# Study Guide: A Nanobody Against a DUF262 Domain

The target is a DUF262 domain-containing protein, shown here as the stretch that was modelled:
MKEKAYCLDGYQRLAVAVVKQAVTDYEIALKKLKRNRKDIWASQMRNDCERFFEDEISMYTDIDGKAIMSAIKKRVGW

The binder is a nanobody, and its starting sequence is:
QVQLQESGGGLVQPGGSLRLSCAASGTTLSDVWVGWYRQAPGKERELVASIFFDGLIFYAESVEGRFTISRDNVKNTLYLQMNSLKPEDTAMYYCRDQDTGSWGQGTQVTVSS

Here is the predicted structure of the unmutated complex.
Amino acid sequence: MKEKAYCLDGYQRLAVAVVKQAVTDYEIALKKLKRNRKDIWASQMRNDCERFFEDEISMYTDIDGKAIMSAIKKRVGW
Amino acid sequence: QVQLQESGGGLVQPGGSLRLSCAASGTTLSDVWVGWYRQAPGKERELVASIFFDGLIFYAESVEGRFTISRDNVKNTLYLQMNSLKPEDTAMYYCRDQDTGSWGQGTQVTVSS
Repeated sequence: MKEKAYCLDGYQRLAVAVVKQAVTDYEIALKKLKRNRKDIWASQMRNDCERFFEDEISMYTDIDGKAIMSAIKKRVGW
Repeated sequence: QVQLQESGGGLVQPGGSLRLSCAASGTTLSDVWVGWYRQAPGKERELVASIFFDGLIFYAESVEGRFTISRDNVKNTLYLQMNSLKPEDTAMYYCRDQDTGSWGQGTQVTVSS
């Protein structure tokens, strides 16, 4: 327990920052795709973010990635 | 340093309602990712509801439609309105600042007839 305390705050901040970035990127990509469905960068970013939420997010948070994606889509009006 | 103080727990019959409060200092709740967790005896702590840094709200499937998370930016306080309570909602409820990993001390909610 003691030997892990010195790294815990740093890991938590990093993990939160990763999730915050993914949420931000996903929302931006969806907004761009609403304006231009053929935006190649936005389409690739959307796919990368969805893979992150579906396959990787559990390493950073206990929040369900599918629930996060659904909430973002609803807010954007997707 | 972040300090979180939960209150509002208690004993309630099934179908009843409670409102939990989490007063915060050392952080501005409108700027951070905050939420409510709960831990039933013999079980792991689980997320109940959270408000993301940009206002996005998420609920666990088991409480969606029955619980409402909100915050009062003037009072710097996070709330959890719990309606239609069930025995399986019995747990210690904790407020958490996700940005720092800080926990409150918890408030007990017991739903029993």

Residues are numbered sequentially along each chain as shown, not by an antibody scheme. Structures and outcomes alike are computed: the interfaces are model-generated, and binding effects are predicted from them, not measured.

## The site

The target offers a mostly helical surface. Val16, Val19, Val23, Ala67, Ile68, Ala71 and Ile72 give it greasy patches, with Ile63 on a neighbouring loop. Around them lie basic Lys20, Lys74 and Arg75, and acidic Glu27 and Asp62.

In the starting model, the binder's Trp33 (CDR1) packs against target Val19, Thr61 and Ile63. From CDR2, Phe52, Phe53, Asp54, Leu56 and Phe58 reach the helices. From CDR3, Gln98 and Asp99 meet Gln12 and Lys20. Each round edits the best design so far, and an edit is kept only if binding is predicted to improve.

## L56D

Q: Leu56 sits in CDR2. What happens when this greasy residue becomes acidic Asp?

A: The edit is predicted to bind worse, so Leu56 stays. Leu56 packs against target Ala71, Ile72 and Arg75, whereas the model gives no reliable placement for Asp56. A likely reason is that a charged side chain suits the nonpolar Ala71 and Ile72 poorly.

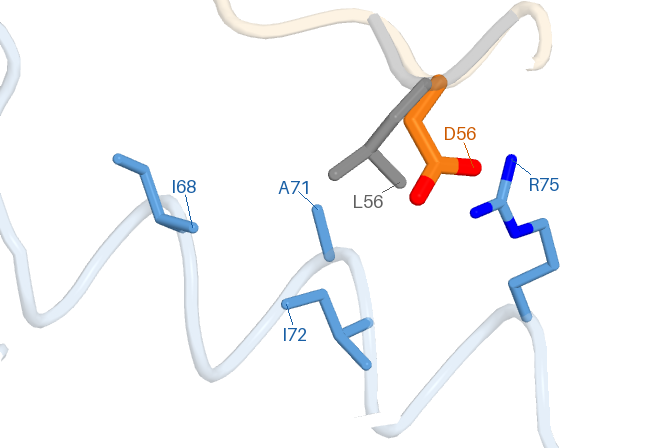
L56D laid onto the earlier design's pose, with the old side chain gray, the new one orange and target Ile68, Ala71, Ile72 and Arg75 blue. Throughout, dashed lines are the polar contacts of just the one model drawn; some don't hold up in repeat predictions, and the text doesn't count them.

## S50R and G55A

Q: Two CDR2 residues change together: small Ser50 becomes long, basic Arg, and Gly55 becomes Ala. Does the pair help?

A: Predicted affinity falls, and neither edit is kept. Beforehand, Ser50 only grazes target Ile63, and Gly55 only grazes Arg75. The variant has no trustworthy modelled pose, so the contacts do not explain the loss or divide it between the edits. One possibility is that Arg50 is too large and charged for a place beside Ile63.

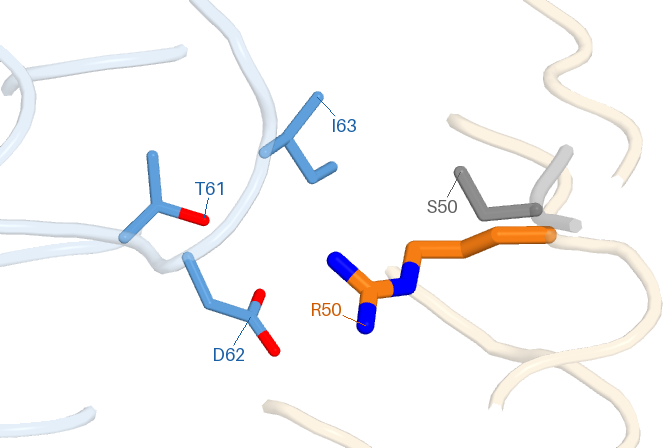
S50R, with target Thr61, Asp62 and Ile63.

## R96E and D99G

Q: In CDR3, basic Arg96 becomes acidic Glu while acidic Asp99 becomes Gly. How does the design fare?

A: The pair is predicted to be deleterious, and the best design so far is unchanged. Asp99 forms a salt bridge with target Lys20, which Gly cannot do because it has no charged side chain. Arg96 makes only slight contact with Gln12. Losing the salt bridge may account for some of the drop, but this round cannot separate the two edits.

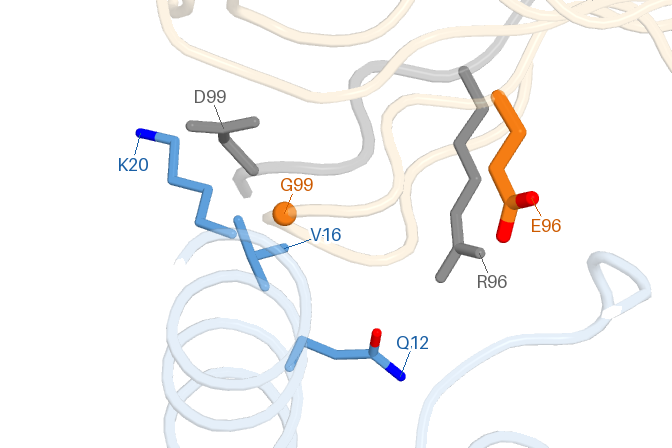
D99G and R96E, with target Gln12, Val16 and Lys20.

## Q98L

Q: Gln98, also in CDR3, becomes Leu, exchanging a polar side chain for a greasy one. Better or worse?

A: It is expected to be a stronger binder, and Leu98 is carried forward. The listed contact is the same before and after: the backbone of residue 98 hydrogen-bonds to target Gln12. That contact therefore does not explain the gain, though a nonpolar side chain may simply be more at home near Ile63.

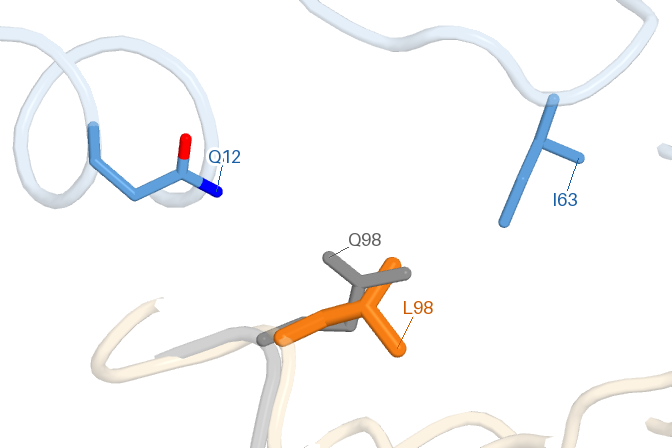
Q98L, with target Gln12 and Ile63.

## F58V

Q: Phe58 lies near the end of CDR2. What if this large aromatic residue shrinks to Val?

A: The edit is predicted to stabilize the complex, so Val58 joins the best design so far. Phe58 packs against target Ile63, Ile68 and Ala71; Val58 packs against Ala67 and Ile68. Elsewhere, the binder's Glu64 gains a salt bridge with target Lys74. The smaller residue remains nonpolar, and the new charge pairing may contribute to the improvement.

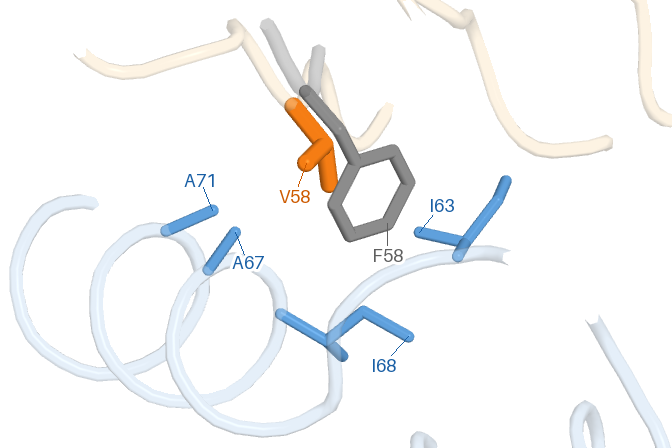
F58V, with target Ile63, Ala67, Ile68 and Ala71.

## W33M and G55W

Q: Trp33 in CDR1 becomes Met, while Gly55 in CDR2 becomes Trp. Does moving the aromatic bulk pay off?

A: No: predicted affinity falls sharply, and both edits are dropped. Met33 keeps its packing on target Val19 but loses Thr61 and Ile63. Trp55 gains packing on Val23, Glu27 and Arg75, plus a backbone hydrogen bond to Arg75. With so many contacts gained, the tally does not explain the size of the loss, nor does it show which edit is responsible.

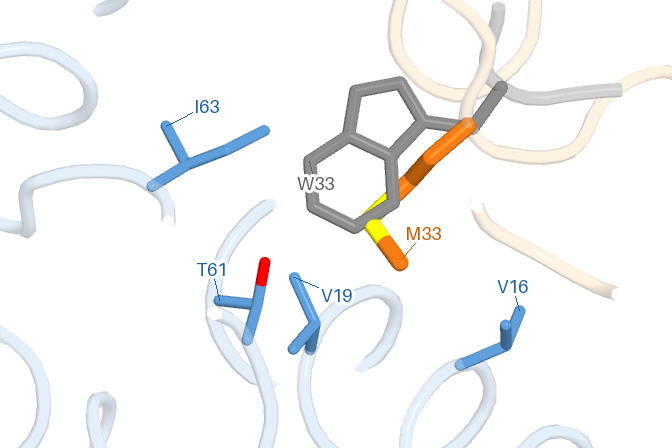
W33M, with target Val16, Val19, Thr61 and Ile63.

## F52W and V58D

Q: Two CDR2 positions change: Phe52 becomes the larger Trp, and the recently introduced Val58 becomes acidic Asp. What follows?

A: The double edit is predicted to destabilize the complex badly, and it is not kept. Trp52 still packs against target Val19 and Val23 and adds Lys20. Val58, however, gives up its packing on Ala67 and Ile68, leaving Asp58 with only light contact to Ala67 and Ala71. An acidic group on this greasy patch is a plausible culprit, though the edits were not separated here.

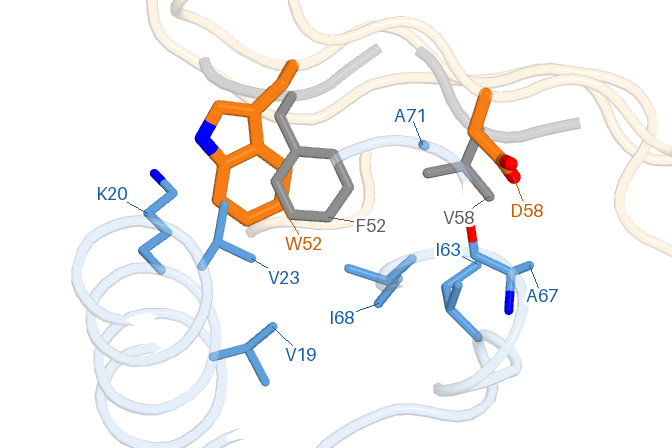
F52W and V58D, with target Val19, Lys20, Val23, Ile63, Ala67, Ile68 and Ala71.

## F53D and D54N

Q: Next to each other in CDR2, aromatic Phe53 becomes acidic Asp, and acidic Asp54 becomes neutral Asn. Does shifting the charge matter?

A: Very much: a far stronger binder is expected, and both edits are carried forward. Phe53 packs on target Lys20, while Asp53 forms a salt bridge with it. Asp54 has a salt bridge with Arg75 but sits close to like-charged Glu27; Asn54 gives up both and keeps the backbone hydrogen bond to Arg75. Better charge matching probably helps, but the pair shares the credit.

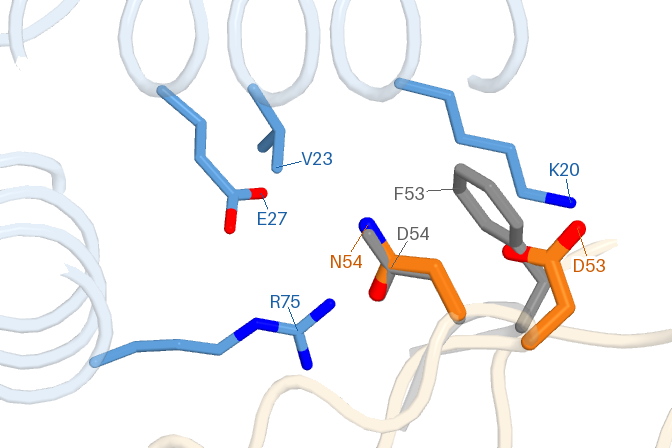
D54N and F53D, with target Lys20, Val23, Glu27 and Arg75.

## D53S and N54K

Q: The same two positions change again: Asp53 becomes small, neutral Ser, and Asn54 becomes basic Lys. What is the result?

A: The pair is predicted to bind worse, so Asp53 and Asn54 remain. Ser53 has no lasting target contact in place of the salt bridge with Lys20. Lys54 retains the backbone hydrogen bond to Arg75, while Phe52 loses its packing on Val19. The missing charge pair is a likely contributor, but the two edits cannot be told apart.

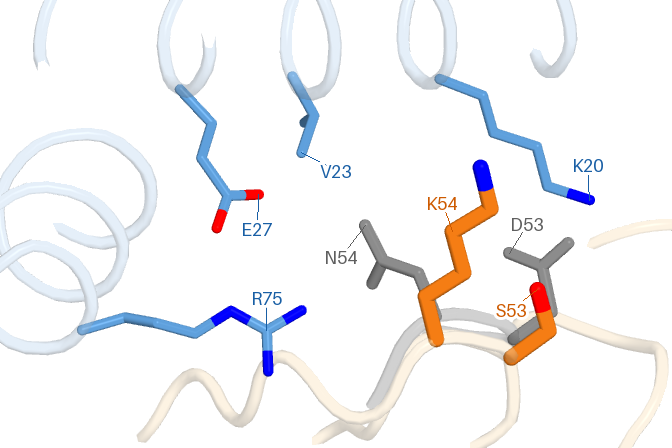
N54K and D53S, with target Lys20, Val23, Glu27 and Arg75.

## D31E

Q: Asp31 in CDR1 becomes Glu, which keeps the acid but lengthens the side chain. Does the extra length count?

A: The edit is predicted to be neutral, and it is not adopted. Both Asp31 and Glu31 make only marginal contact with target Lys20. With the charge unchanged and so little contact at stake, a flat result is unsurprising.

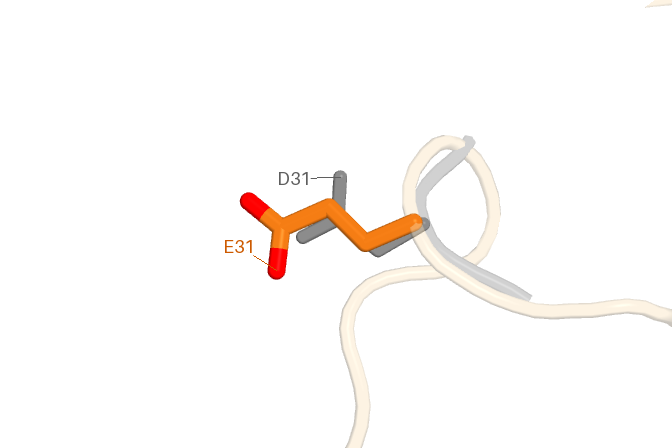
D31E, with no target residue close enough to be drawn.

## W33S and T100W

Q: Trp33 in CDR1 becomes small, polar Ser, while Thr100 in CDR3 becomes Trp. Can the design absorb this exchange?

A: Predicted affinity stays about level, and neither edit is kept. The binder's pose shifts. Ser33 loses the packing on target Val19, Thr61 and Ile63, while Trp100 packs on Arg13 and forms a backbone-to-backbone hydrogen bond with Leu8. Leu98 loses its contacts with Gln12 and Ile63, but Leu47 gains packing on Asp62 and Phe52 on Ile63. Gains and losses may roughly cancel.

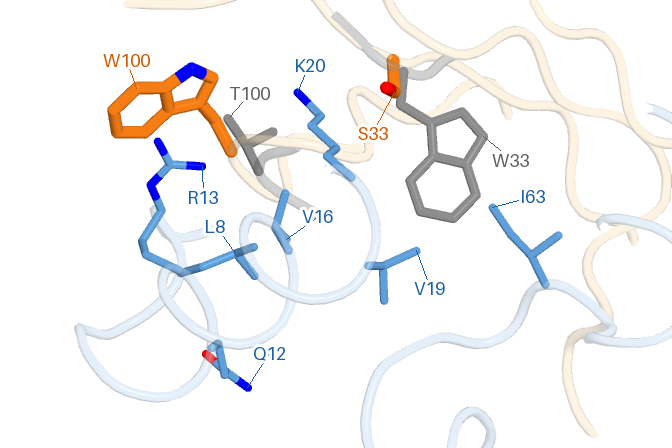
W33S and T100W, with target Leu8, Gln12, Arg13, Val16, Val19, Lys20 and Ile63.

## T100L

Q: Thr100 in CDR3 now changes alone, to greasy Leu. Does that shift the balance?

A: Hardly: the edit is predicted to be neutral, and Thr100 stays. Thr100 lightly touches target Gln12 and Arg13, and Leu100 lightly touches Gln12 only. Asp99 gains a backbone hydrogen bond to Gln12, with no clear predicted benefit. This position seems too peripheral for the added greasiness to matter.

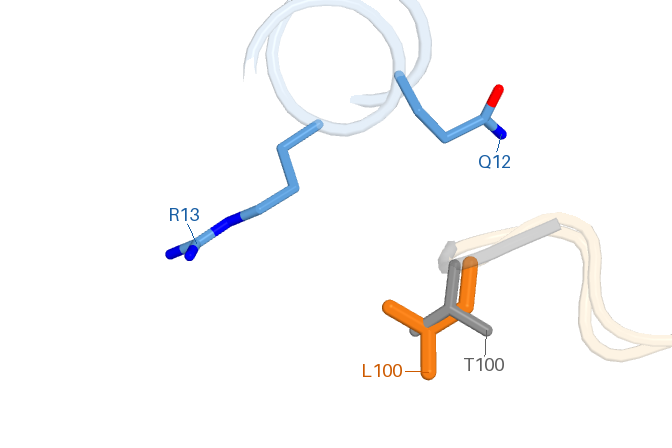
T100L, with target Gln12 and Arg13.

## G101L

Q: Gly101, next along CDR3, also becomes Leu. Does adding a side chain here help?

A: No real change in binding is predicted, and Gly101 is retained. Gly101 brushes target Gln12, whereas Leu101 packs on it, and Asp53 adds packing on Lys20. Since Gln12 is polar, a greasy partner may gain little from the extra contact.

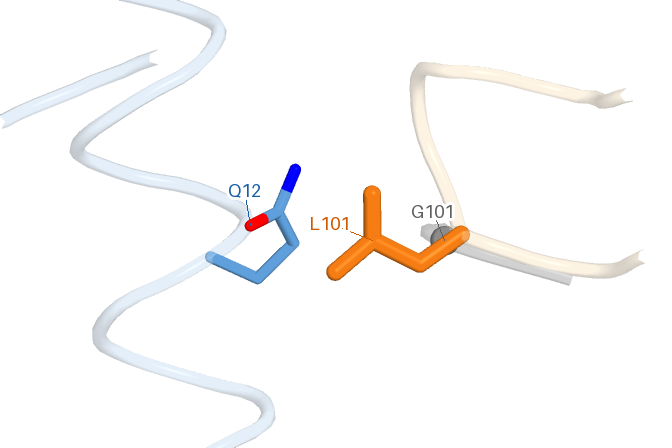
G101L, with target Gln12.

## F52W

Q: Phe52 in CDR2 becomes Trp again, this time with Val58 left in place. How does the larger aromatic do by itself?

A: It is expected to be a weaker binder, so Phe52 stays. Trp52 keeps the packing on target Val19, Lys20 and Val23 and adds Ile68. Meanwhile Trp33 gains Lys20 but loses Thr61. The contacts do not clearly explain the drop, though Trp's extra bulk may fit less well.

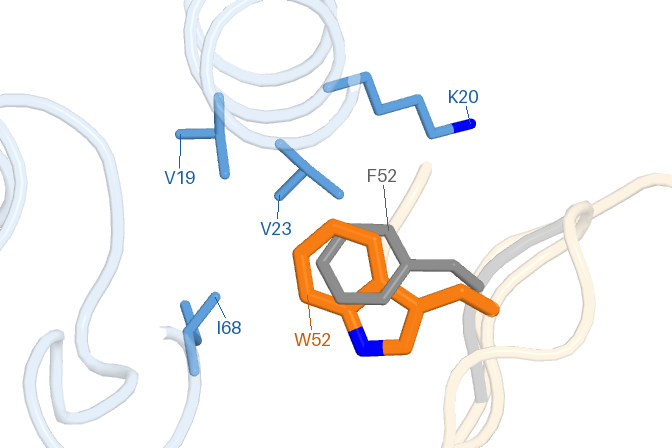
F52W, with target Val19, Lys20, Val23 and Ile68.

## D99G

Q: Asp99 in CDR3 becomes Gly, now without any change at Arg96. What does the single edit show?

A: It is predicted to be deleterious, and Asp99 is kept. The salt bridge with target Lys20 disappears, and Gly99 only skims Gln12, Arg13 and Val16. Loss of the charge pair is the natural inference, and here no second edit clouds it.

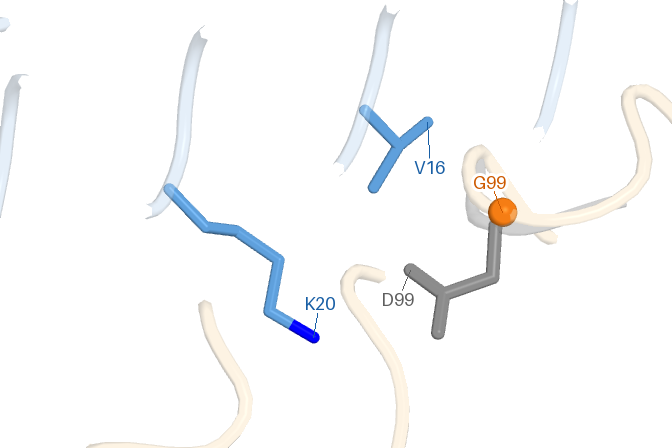
D99G, with target Val16 and Lys20.

## D53Y

Q: Asp53 in CDR2 becomes Tyr, which is aromatic and still able to hydrogen-bond. Is that a fair trade?

A: Predicted affinity falls, and Asp53 remains. Tyr53 packs on target Lys20 and hydrogen-bonds to Thr24, but the salt bridge with Lys20 is gone, as is Phe52's packing on Val19. Opposite charge appears to suit Lys20 better than an aromatic ring does.

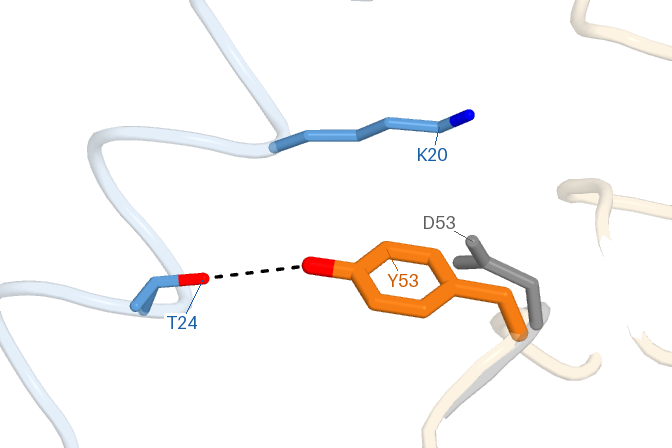
D53Y, with target Lys20 and Thr24.

## The final design

The best design overall carries Q98L, F58V, F53D and D54N, and is expected to be a much stronger binder than the starting nanobody. Its sequence is:
QVQLQESGGGLVQPGGSLRLSCAASGTTLSDVWVGWYRQAPGKERELVASIFDNGLIVYAESVEGRFTISRDNVKNTLYLQMNSLKPEDTAMYYCRDLDTGSWGQGTQVTVSS

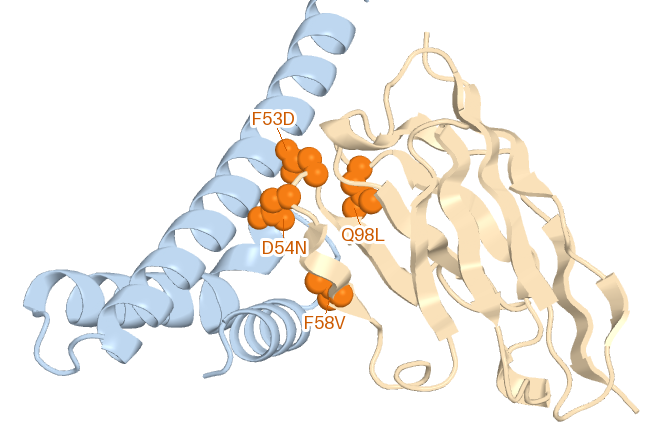
The whole final complex, target pale blue and binder pale orange, with the side chains that differ from the start as orange spheres.

## What this target wants from a binder

The predictions favor acidic residues facing target Lys20. Asp99 and Asp53 both pair with it, and replacing either one alone is predicted to weaken binding. At position 54, neutral Asn came in with the best design, but its own share was never isolated.

Along the greasy helical surface, the predictions favor nonpolar side chains of suitable size: Leu at 56, Val at 58 and Phe at 52. Asp at 56 is predicted to hurt; Asp at 58 also looks unwise, though it was tried only alongside F52W. Bigger is not automatically better, since Val58 is favored over Phe and Phe52 over Trp. Leu98 is favored over Gln, even though the contacts do not fully say why.

Trp33 makes broad contacts, but its importance remains open: it changed only alongside other residues, once with a large loss and once with almost none. Positions 31, 100 and 101 appear tolerant, so they offer little leverage in the edits tried. Above all, the predictions advise against giving up a charge pair with Lys20 or placing an acid on the greasy patch, and they caution that more contacts need not mean stronger predicted binding.